# Swapping side chains on a minibinder for an anti-sigma factor antagonist

The starting design was a 93-residue helical minibinder that rested its third and fourth helices against an anti-sigma factor antagonist from a Phycisphaerae bacterium. All structures and effects described here came from a prediction model, so real binding may differ.

Target sequence: MAETRSPLTVTNHKDIAVVEFRESKILDELNILQIQQSLNELITSRDRCKILLDFANVEHLTSAALGMLINVNNSIRSQNGQLRLASIRPQLLEVFTITKLNKLFRILPTREEALASFE

Starting binder sequence: DKKEVKKKKEKEVEKLLDEKDEEISQRLKEILKLIFKLIDDAKDDEDKEEIYWFFFDVLVEHYKEYVKGDGKAKEALEMLFDIVEALKKSQAQ

Modelled complex:
Amino acid sequence: MAETRSPLTVTNHKDIAVVEFRESKILDELNILQIQQSLNELITSRDRCKILLDFANVEHLTSAALGMLINVNNSIRSQNGQLRLASIRPQLLEVFTITKLNKLFRILPTREEALASFE
Amino acid sequence: DKKEVKKKKEKEVEKLLDEKDEEISQRLKEILKLIFKLIDDAKDDEDKEEIYWFFFDVLVEHYKEYVKGDGKAKEALEMLFDIVEALKKSQAQ
């Protein structure tokens, strides 16, 4: 198992899965598919999952990556889970605001605030 | 009840785009048709339907602002078009 190149780093904070992204630019369809698959496995492995996506390392998101996030949000909501997005850089946050996607997601400025927001 | 909501929204779209032949208006028409298909395909998943109706509402509101001359509304529409198209593509997988 020496070469497990997961696109995600997952750590637990109590019952919350704290997810970090290995790549700073989430552009490529193969990478996006791998991320979605890894998140889906995480979601289905937990009952009423609590997932925090920490975007501190992410510099760029494509429309395809945003579509992936919407699908992940749907999957989490379907099992009565909770999703939080944290640490989104100002340039990326503007995309959410202009499109009003910020109304679709629960976005918090920091990992710490996101951790505190779970019910 | 859901059929009545969909019919009302479809009629709203027809009125909104009736006299519009711009490229952005035609693309919006195609994107909204795609959203209606996504809603139909998701009828057993209320969370998905709610998200797709959210996209419908946001697209229509941005288009109304675009017609009023808001330049940022055009940018938002184009971003949303790309997102909805990407969402449809990911459903095929």
């Amino acid at each position: 198992m020496a070469e497990t190149r997961s696109p995600l780093t997952v750590t637990n904070h109590k019952d919350i899965a704290v997810v970090e992204f290995r790549e700073s630019k989430i552009l490529d369809e193969l990478n996006i598919l791998q991320i979605q698959q890894s998140l889906n496995e995480l979601i289905t492995s937990r009952d009423r999952c609590k997932i925090l996506l920490d975007f501190a390392n992410v510099e760029h998101l494509t429309s395809a990556a945003l579509g992936m996030l919407i699908n992940v949000n749907n999957s989490i909501r379907s099992q009565n889970g909770q999703l939080r997005l944290a640490s989104i850089r100002p340039q990326l946050l503007e995309v959410f605001t202009i499109t009003k996607l910020n109304k679709l997601f629960r976005i918090l400025p920091t990992r710490e605030e996101a951790l505190a927001s779970f019910e | 009840d859901k059929k009545e909501v969909k019919k009302k929204k479809e009629k709203e779209v027809e009125k909104l785009l009736d006299e519009k032949d711009e490229e952005i208006s035609q693309r919006l028409k195609e994107i909204l048709k795609l959203i209606f298909k996504l809603i139909d395909d998701a009828k057993d998943d209320e969370d998905k339907e709610e998200i797709y109706w959210f996209f419908f509402d946001v697209l229509v509101e941005h288009y109304k602002e675009y017609v009023k001359g808001d330049g940022k509304a055009k940018e938002a529409l184009e971003m949303l078009f790309d997102i909805v198209e990407a969402l449809k593509k990911s459903q095929a997988q």

The middle of the interface was largely hydrophobic. From helix 3, the binder's I51, F54 and F55 covered the target's I70, L101 and L104. From helix 4, its A76, M79, L80, I83 and L87 lay across the target's S63, L66, G67, I70, I98 and T99. Around this patch, binder D47 and E50 formed salt bridges with target R77, binder K89 paired with target E29, and binder S90 hydrogen-bonded to target N71.

Each trial changed the template, meaning the best design up to that point, and was compared with it.

## Trial 1: A76->D

The binder's A76, in helix 4, rested against target I98. Replacing it with aspartate was predicted to destabilize the complex severely, and the swap was dropped. The variant could not be placed reliably on the target, so its contacts are unknown. Aspartate probably brought both extra bulk and a poorly solvated charge into a tight, nonpolar spot.

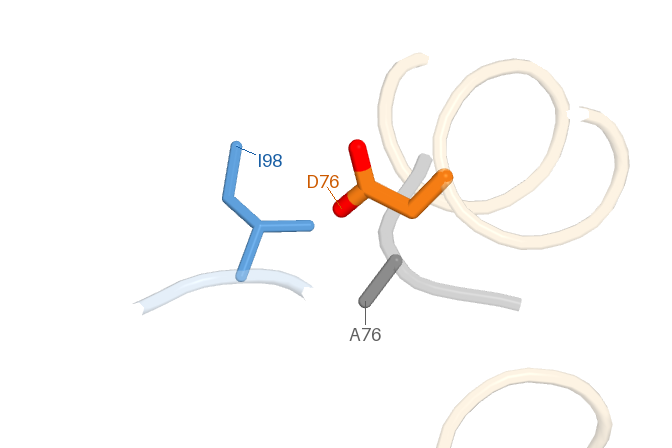
The A76->D swap beside target I98, with the old side chain in gray, the new one in orange and target residues in blue. Dashes in these pictures mark polar contacts in a single prediction; a bond that most other predictions lack is treated as absent in the text.

## Trial 2: D47->A

In helix 3, binder D47 leaned on target R77, formed a salt bridge with it and hydrogen-bonded to the backbone of target S78. Alanine here left predicted stability about the same, and the template stayed. A47 only grazed R77, while binder F55 picked up target L104. Polar bonds at the rim compete with water, which may explain why these were dispensable.

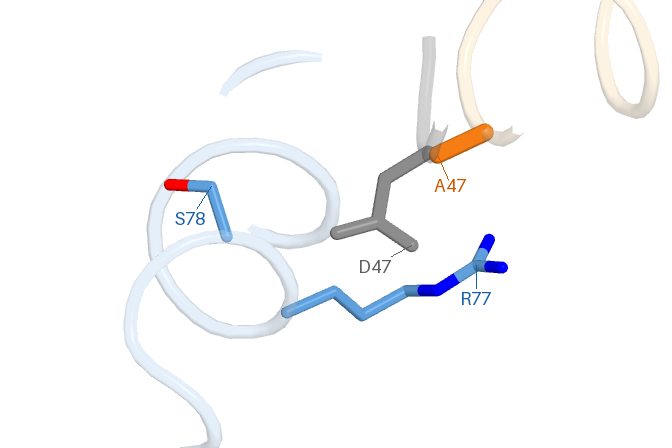
The D47->A swap with target R77 and S78.

## Trial 3: F55->A, V58->I, L87->G and K89->R

In helix 3, binder F55 touched target I70 and L101, and binder V58 touched target K100. In helix 4, binder L87 covered target G67 and I70, and binder K89 paired with target E29. Together, the four swaps were predicted to destabilize the complex greatly, and none was kept. No dependable binding arrangement emerged. Stripping two large hydrophobic side chains away from I70 is a plausible cause, but the blame cannot be assigned to any single swap.

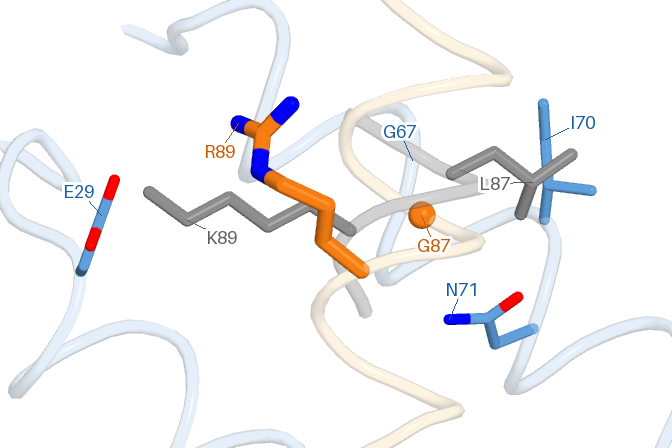
The L87->G and K89->R swaps with target E29, G67, I70 and N71.

## Trial 4: A76->G

This swap removed the methyl group with which binder A76 met target I98. It was predicted to stabilize the complex, and the variant became the template. G76 made only faint contact with target I98 and T99, so added contact at this position does not explain the gain. Glycine usually costs a helix some stability, but here it may have let helix 4 settle more comfortably against the target.

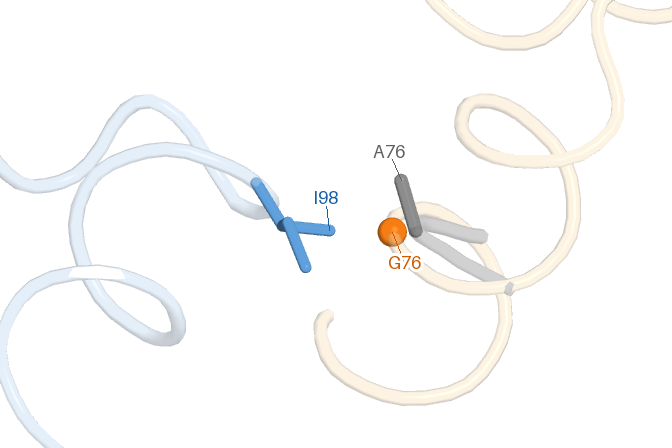
The A76->G swap next to target I98.

## Trial 5: G76->P

Binder G76, just brushing target I98 and T99, was changed to proline. The prediction was a sharply destabilized complex, so glycine remained. The model found no trustworthy placement for the variant. Proline lacks the amide hydrogen that helical bonding needs, and its ring probably crowded a site where the smallest residue had fared best.

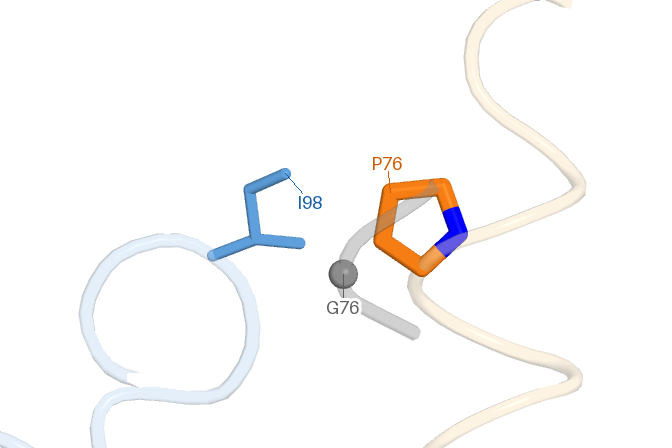
The G76->P swap next to target I98.

## Trial 6: K72->P

In the template, K72 of binder helix 4 formed a salt bridge with target E94. Proline in its place was predicted to destabilize the complex and was not adopted. P72 had no bridge to E94 and only skimmed target I98. The missing charge pair probably mattered, although proline may also have strained the backbone.

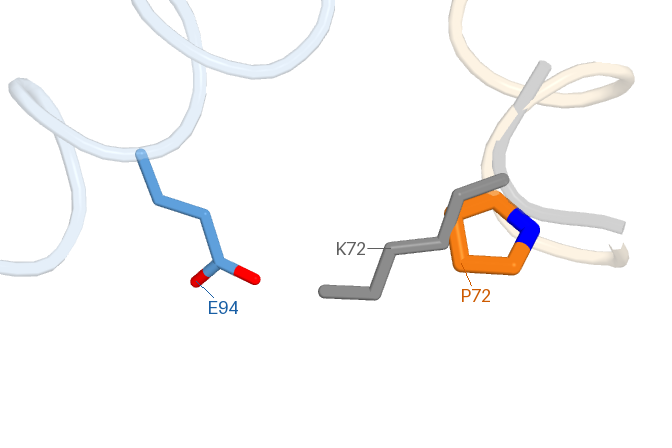
The K72->P swap with target E94.

## Trial 7: A86->R

Binder A86, farther along helix 4, lightly touched target S63 and A64. With arginine there, the model predicted a less stable complex, and alanine was retained. Yet R86 bridged to target E29 and rested on A64. Elsewhere, binder M79 reached target V95, and binder E61 and E65 engaged target K100 as binder V58 lost it. These contacts do not explain the decline, and they show that a new salt bridge need not mean an improvement.

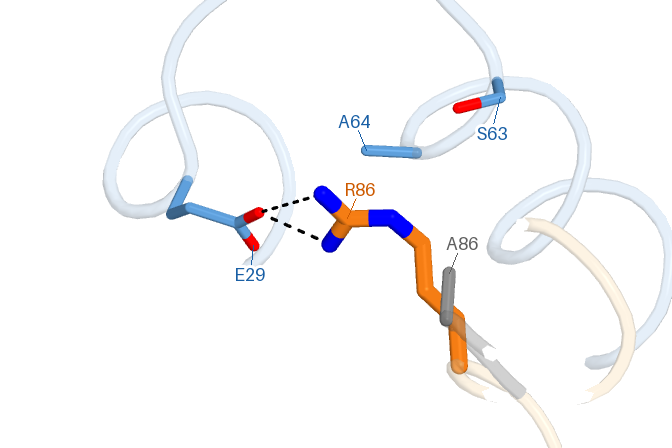
The A86->R swap with target E29, S63 and A64.

## Trial 8: H62->L

H62, in binder helix 3, hydrogen-bonded to the backbone of target I98 and lay against target T99 and K100. Leucine was predicted to stabilize the complex, making this variant the new template. L62 kept only the contact with K100, but binder M79 gained contacts with target V95 and I98. An aliphatic residue may suit the hydrocarbon stem of K100, and the improved seating of M79 may have outweighed the lost hydrogen bond.

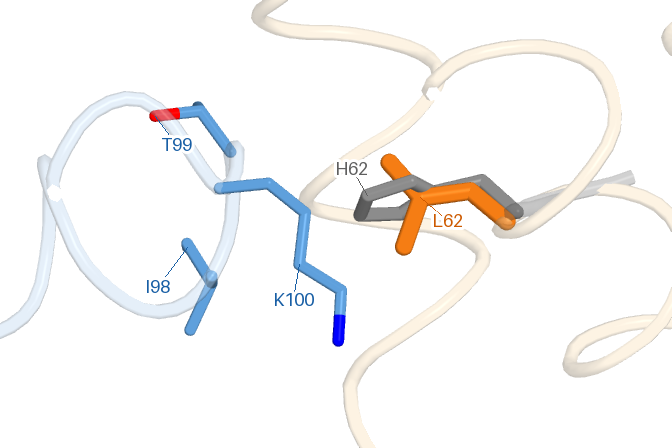
The H62->L swap with target I98, T99 and K100.

## Trial 9: K48->A

At this stage, K48 of binder helix 3 was only in glancing contact with target N74. Shortening it to alanine made no appreciable difference to predicted stability, so the template kept lysine. A48 formed a backbone hydrogen bond to N74, while binder D47 lost its packing against target R77. The lysine side chain apparently contributed little.

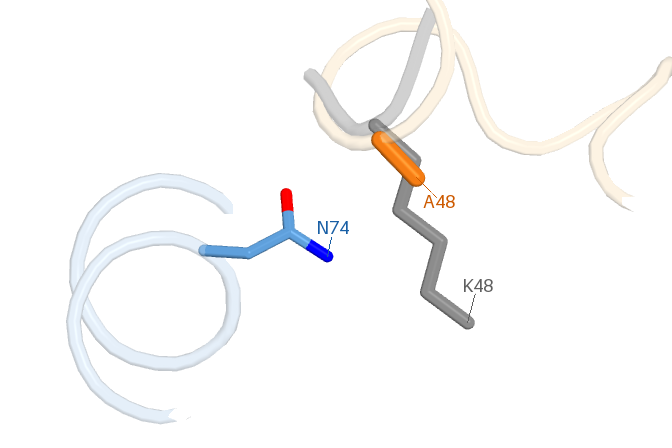
The K48->A swap with target N74.

## Trial 10: E50->D, F55->L, L62->V and E75->H

In helix 3, binder E50 bridged to target R77, binder F55 touched target I70 and L101, and binder L62 met target K100. In helix 4, binder E75 lay against target I98. The combination was predicted to stabilize the complex, and all four swaps were carried forward.

The shorter D50 hardly reached R77, and L55 kept I70 but not L101. V62 and H75 retained their predecessors' partners. Binder E61 gained contact with K100, while binder M79 lost I98. Removing a negative charge beside nonpolar I98 might have helped, but the contacts offer no clear explanation and no swap can be credited alone.

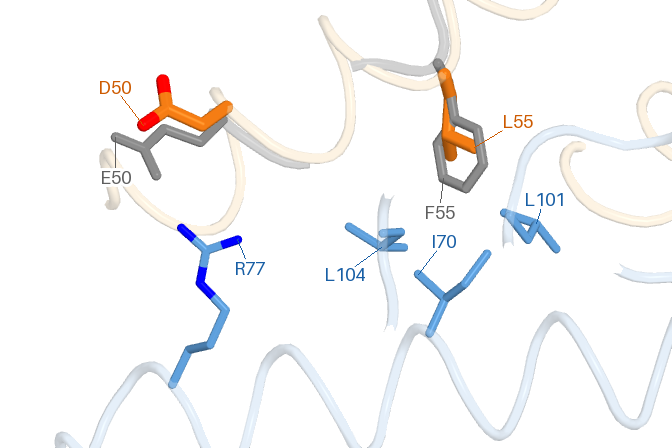
The F55->L and E50->D swaps with target I70, R77, L101 and L104.

## Trial 11: S25->A

Binder S25 sat in helix 2 and had no lasting contact with the target. Predicted stability was essentially unchanged with alanine, and the swap was set aside. A25 likewise had no regular partner, as might be expected away from the binding face.

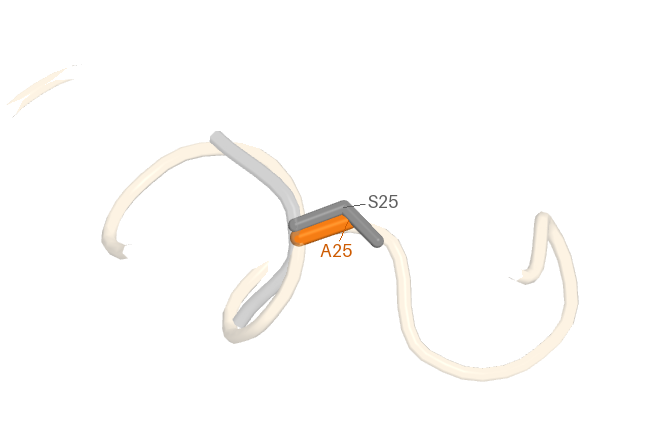
The S25->A swap, with no target residue near enough to be drawn.

## Trial 12: M79->I

The flexible M79 of binder helix 4 lay against target V95 and T99. Isoleucine was predicted neither to stabilize nor to destabilize the complex noticeably, so methionine stayed. I79 held both contacts, although binder I51 lost target L104. Either hydrophobic shape seemed able to fill this site.

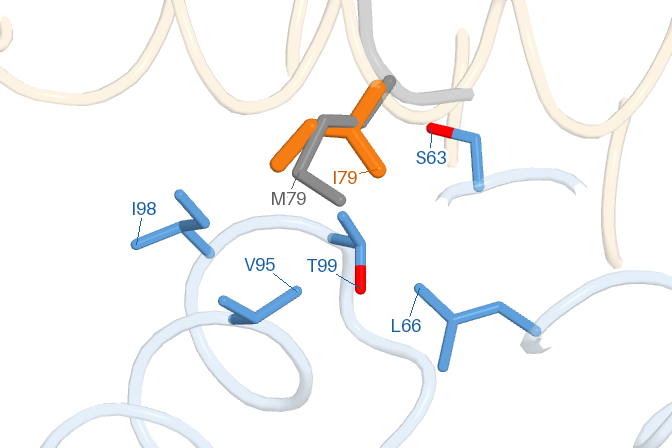
The M79->I swap with target S63, L66, V95, I98 and T99.

## Trial 13: K72->E

This swap reversed the charge of binder K72, which now lay along target E94 and I98 and still bridged to E94. The change was predicted to destabilize the complex and was discarded. E72 put a negative charge close to E94, likely turning attraction into repulsion. Proline and glutamate both removed the bridge and both fared worse, which suggests that the positive charge was useful.

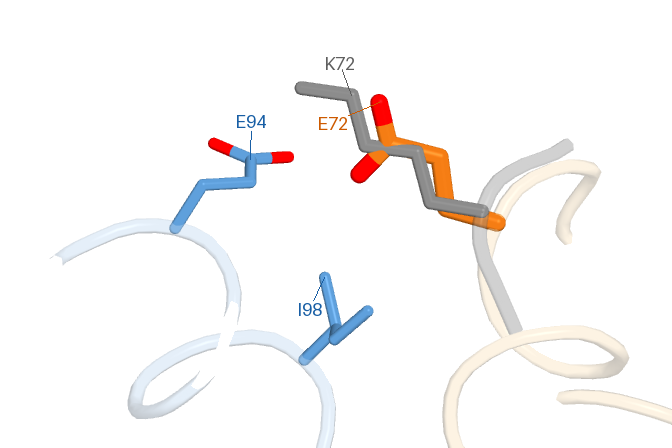
The K72->E swap with target E94 and I98.

## Trial 14: K48->A

The swap from trial 9 was repeated on the current template, where binder K48 made fuller contact with target N74. Once again predicted stability hardly moved, and lysine was kept. A48 only brushed N74, so even the fuller contact seemed to have been worth little.

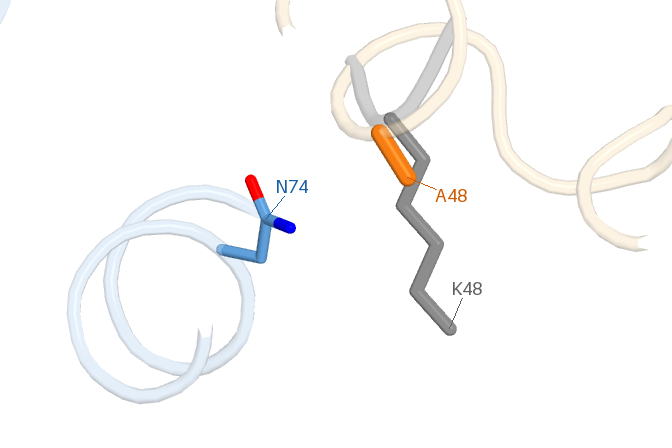
The K48->A swap on the later template, with target N74.

## Trial 15: L80->F

Binder L80, in helix 4, sat against target T99. A large destabilization of the complex was predicted for phenylalanine, and leucine remained. F80 scarcely met T99, which binder I83 now contacted. In helix 3, binder L55 lost target I70, and binder D47 lost both its packing and its salt bridge with target R77. The rigid ring probably fitted poorly and disturbed how the two helices sat.

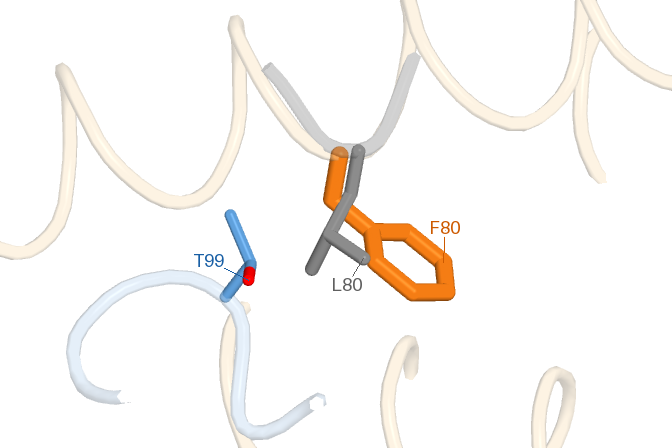
The L80->F swap with target T99.

## Trial 16: I83->N

One turn along helix 4, binder I83 nestled against target S63 and L66. Asparagine was predicted to destabilize the complex strongly and was rejected. The variant's position on the target was too uncertain to read contacts from. A polar amide beside L66 would probably give up hydrophobic packing and struggle to find hydrogen-bond partners.

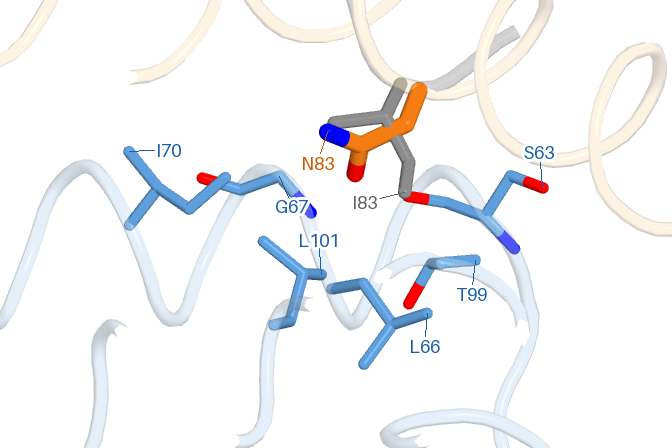
The I83->N variant laid onto the template's pose, with target S63, L66, G67, I70, T99 and L101.

## The final design

The best design overall came from trial 10. It differed from the start by E50->D, F55->L, H62->V (by way of leucine), E75->H and A76->G. Its complex was predicted to be far more stable than the starting one, and its interface was modelled with confidence.

Final binder sequence: DKKEVKKKKEKEVEKLLDEKDEEISQRLKEILKLIFKLIDDAKDDEDKEDIYWFLFDVLVEVYKEYVKGDGKAKHGLEMLFDIVEALKKSQAQ

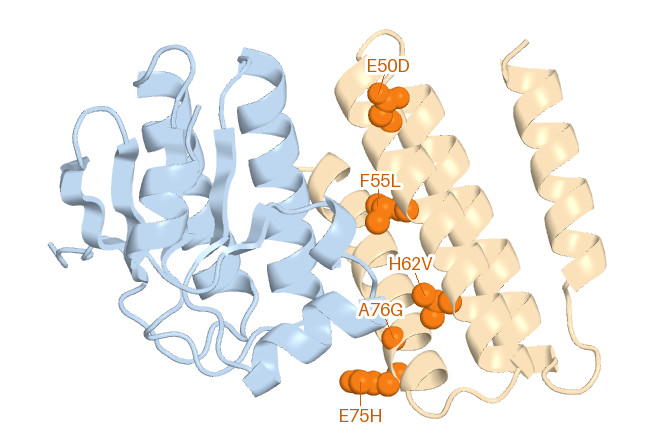
The whole final complex, with the target in pale blue, the binder in pale orange and the side chains that differ from the start as orange spheres.

## What this target wants from a binder

The predictions favor a closely fitted hydrophobic center. On binder helix 4, that means I83 against target S63 and L66, L80 against target T99, and methionine or isoleucine at 79 against target V95 and T99. Binder L55 and L87 covered target I70, though they were never changed singly, and binder I51 and F54, never changed at all, covered target L104.

Near target I98, the predictions favor glycine at binder position 76 and a positive residue at 72 to pair with target E94. Beside target K100, they favor an aliphatic residue at binder position 62 over histidine. Binder E61 and E65 also formed salt bridges with K100, but their value was not tested. Binder positions 25, 47 and 48 each tolerated alanine.

The predictions argue against aspartate at binder position 76, proline at 72 or 76, glutamate at 72, phenylalanine at 80, asparagine at 83 and arginine at 86. They also caution against a set of swaps that strips the side chains from both 55 and 87. Overall, they favor a good fit in the center over extra polar bonds at the rim.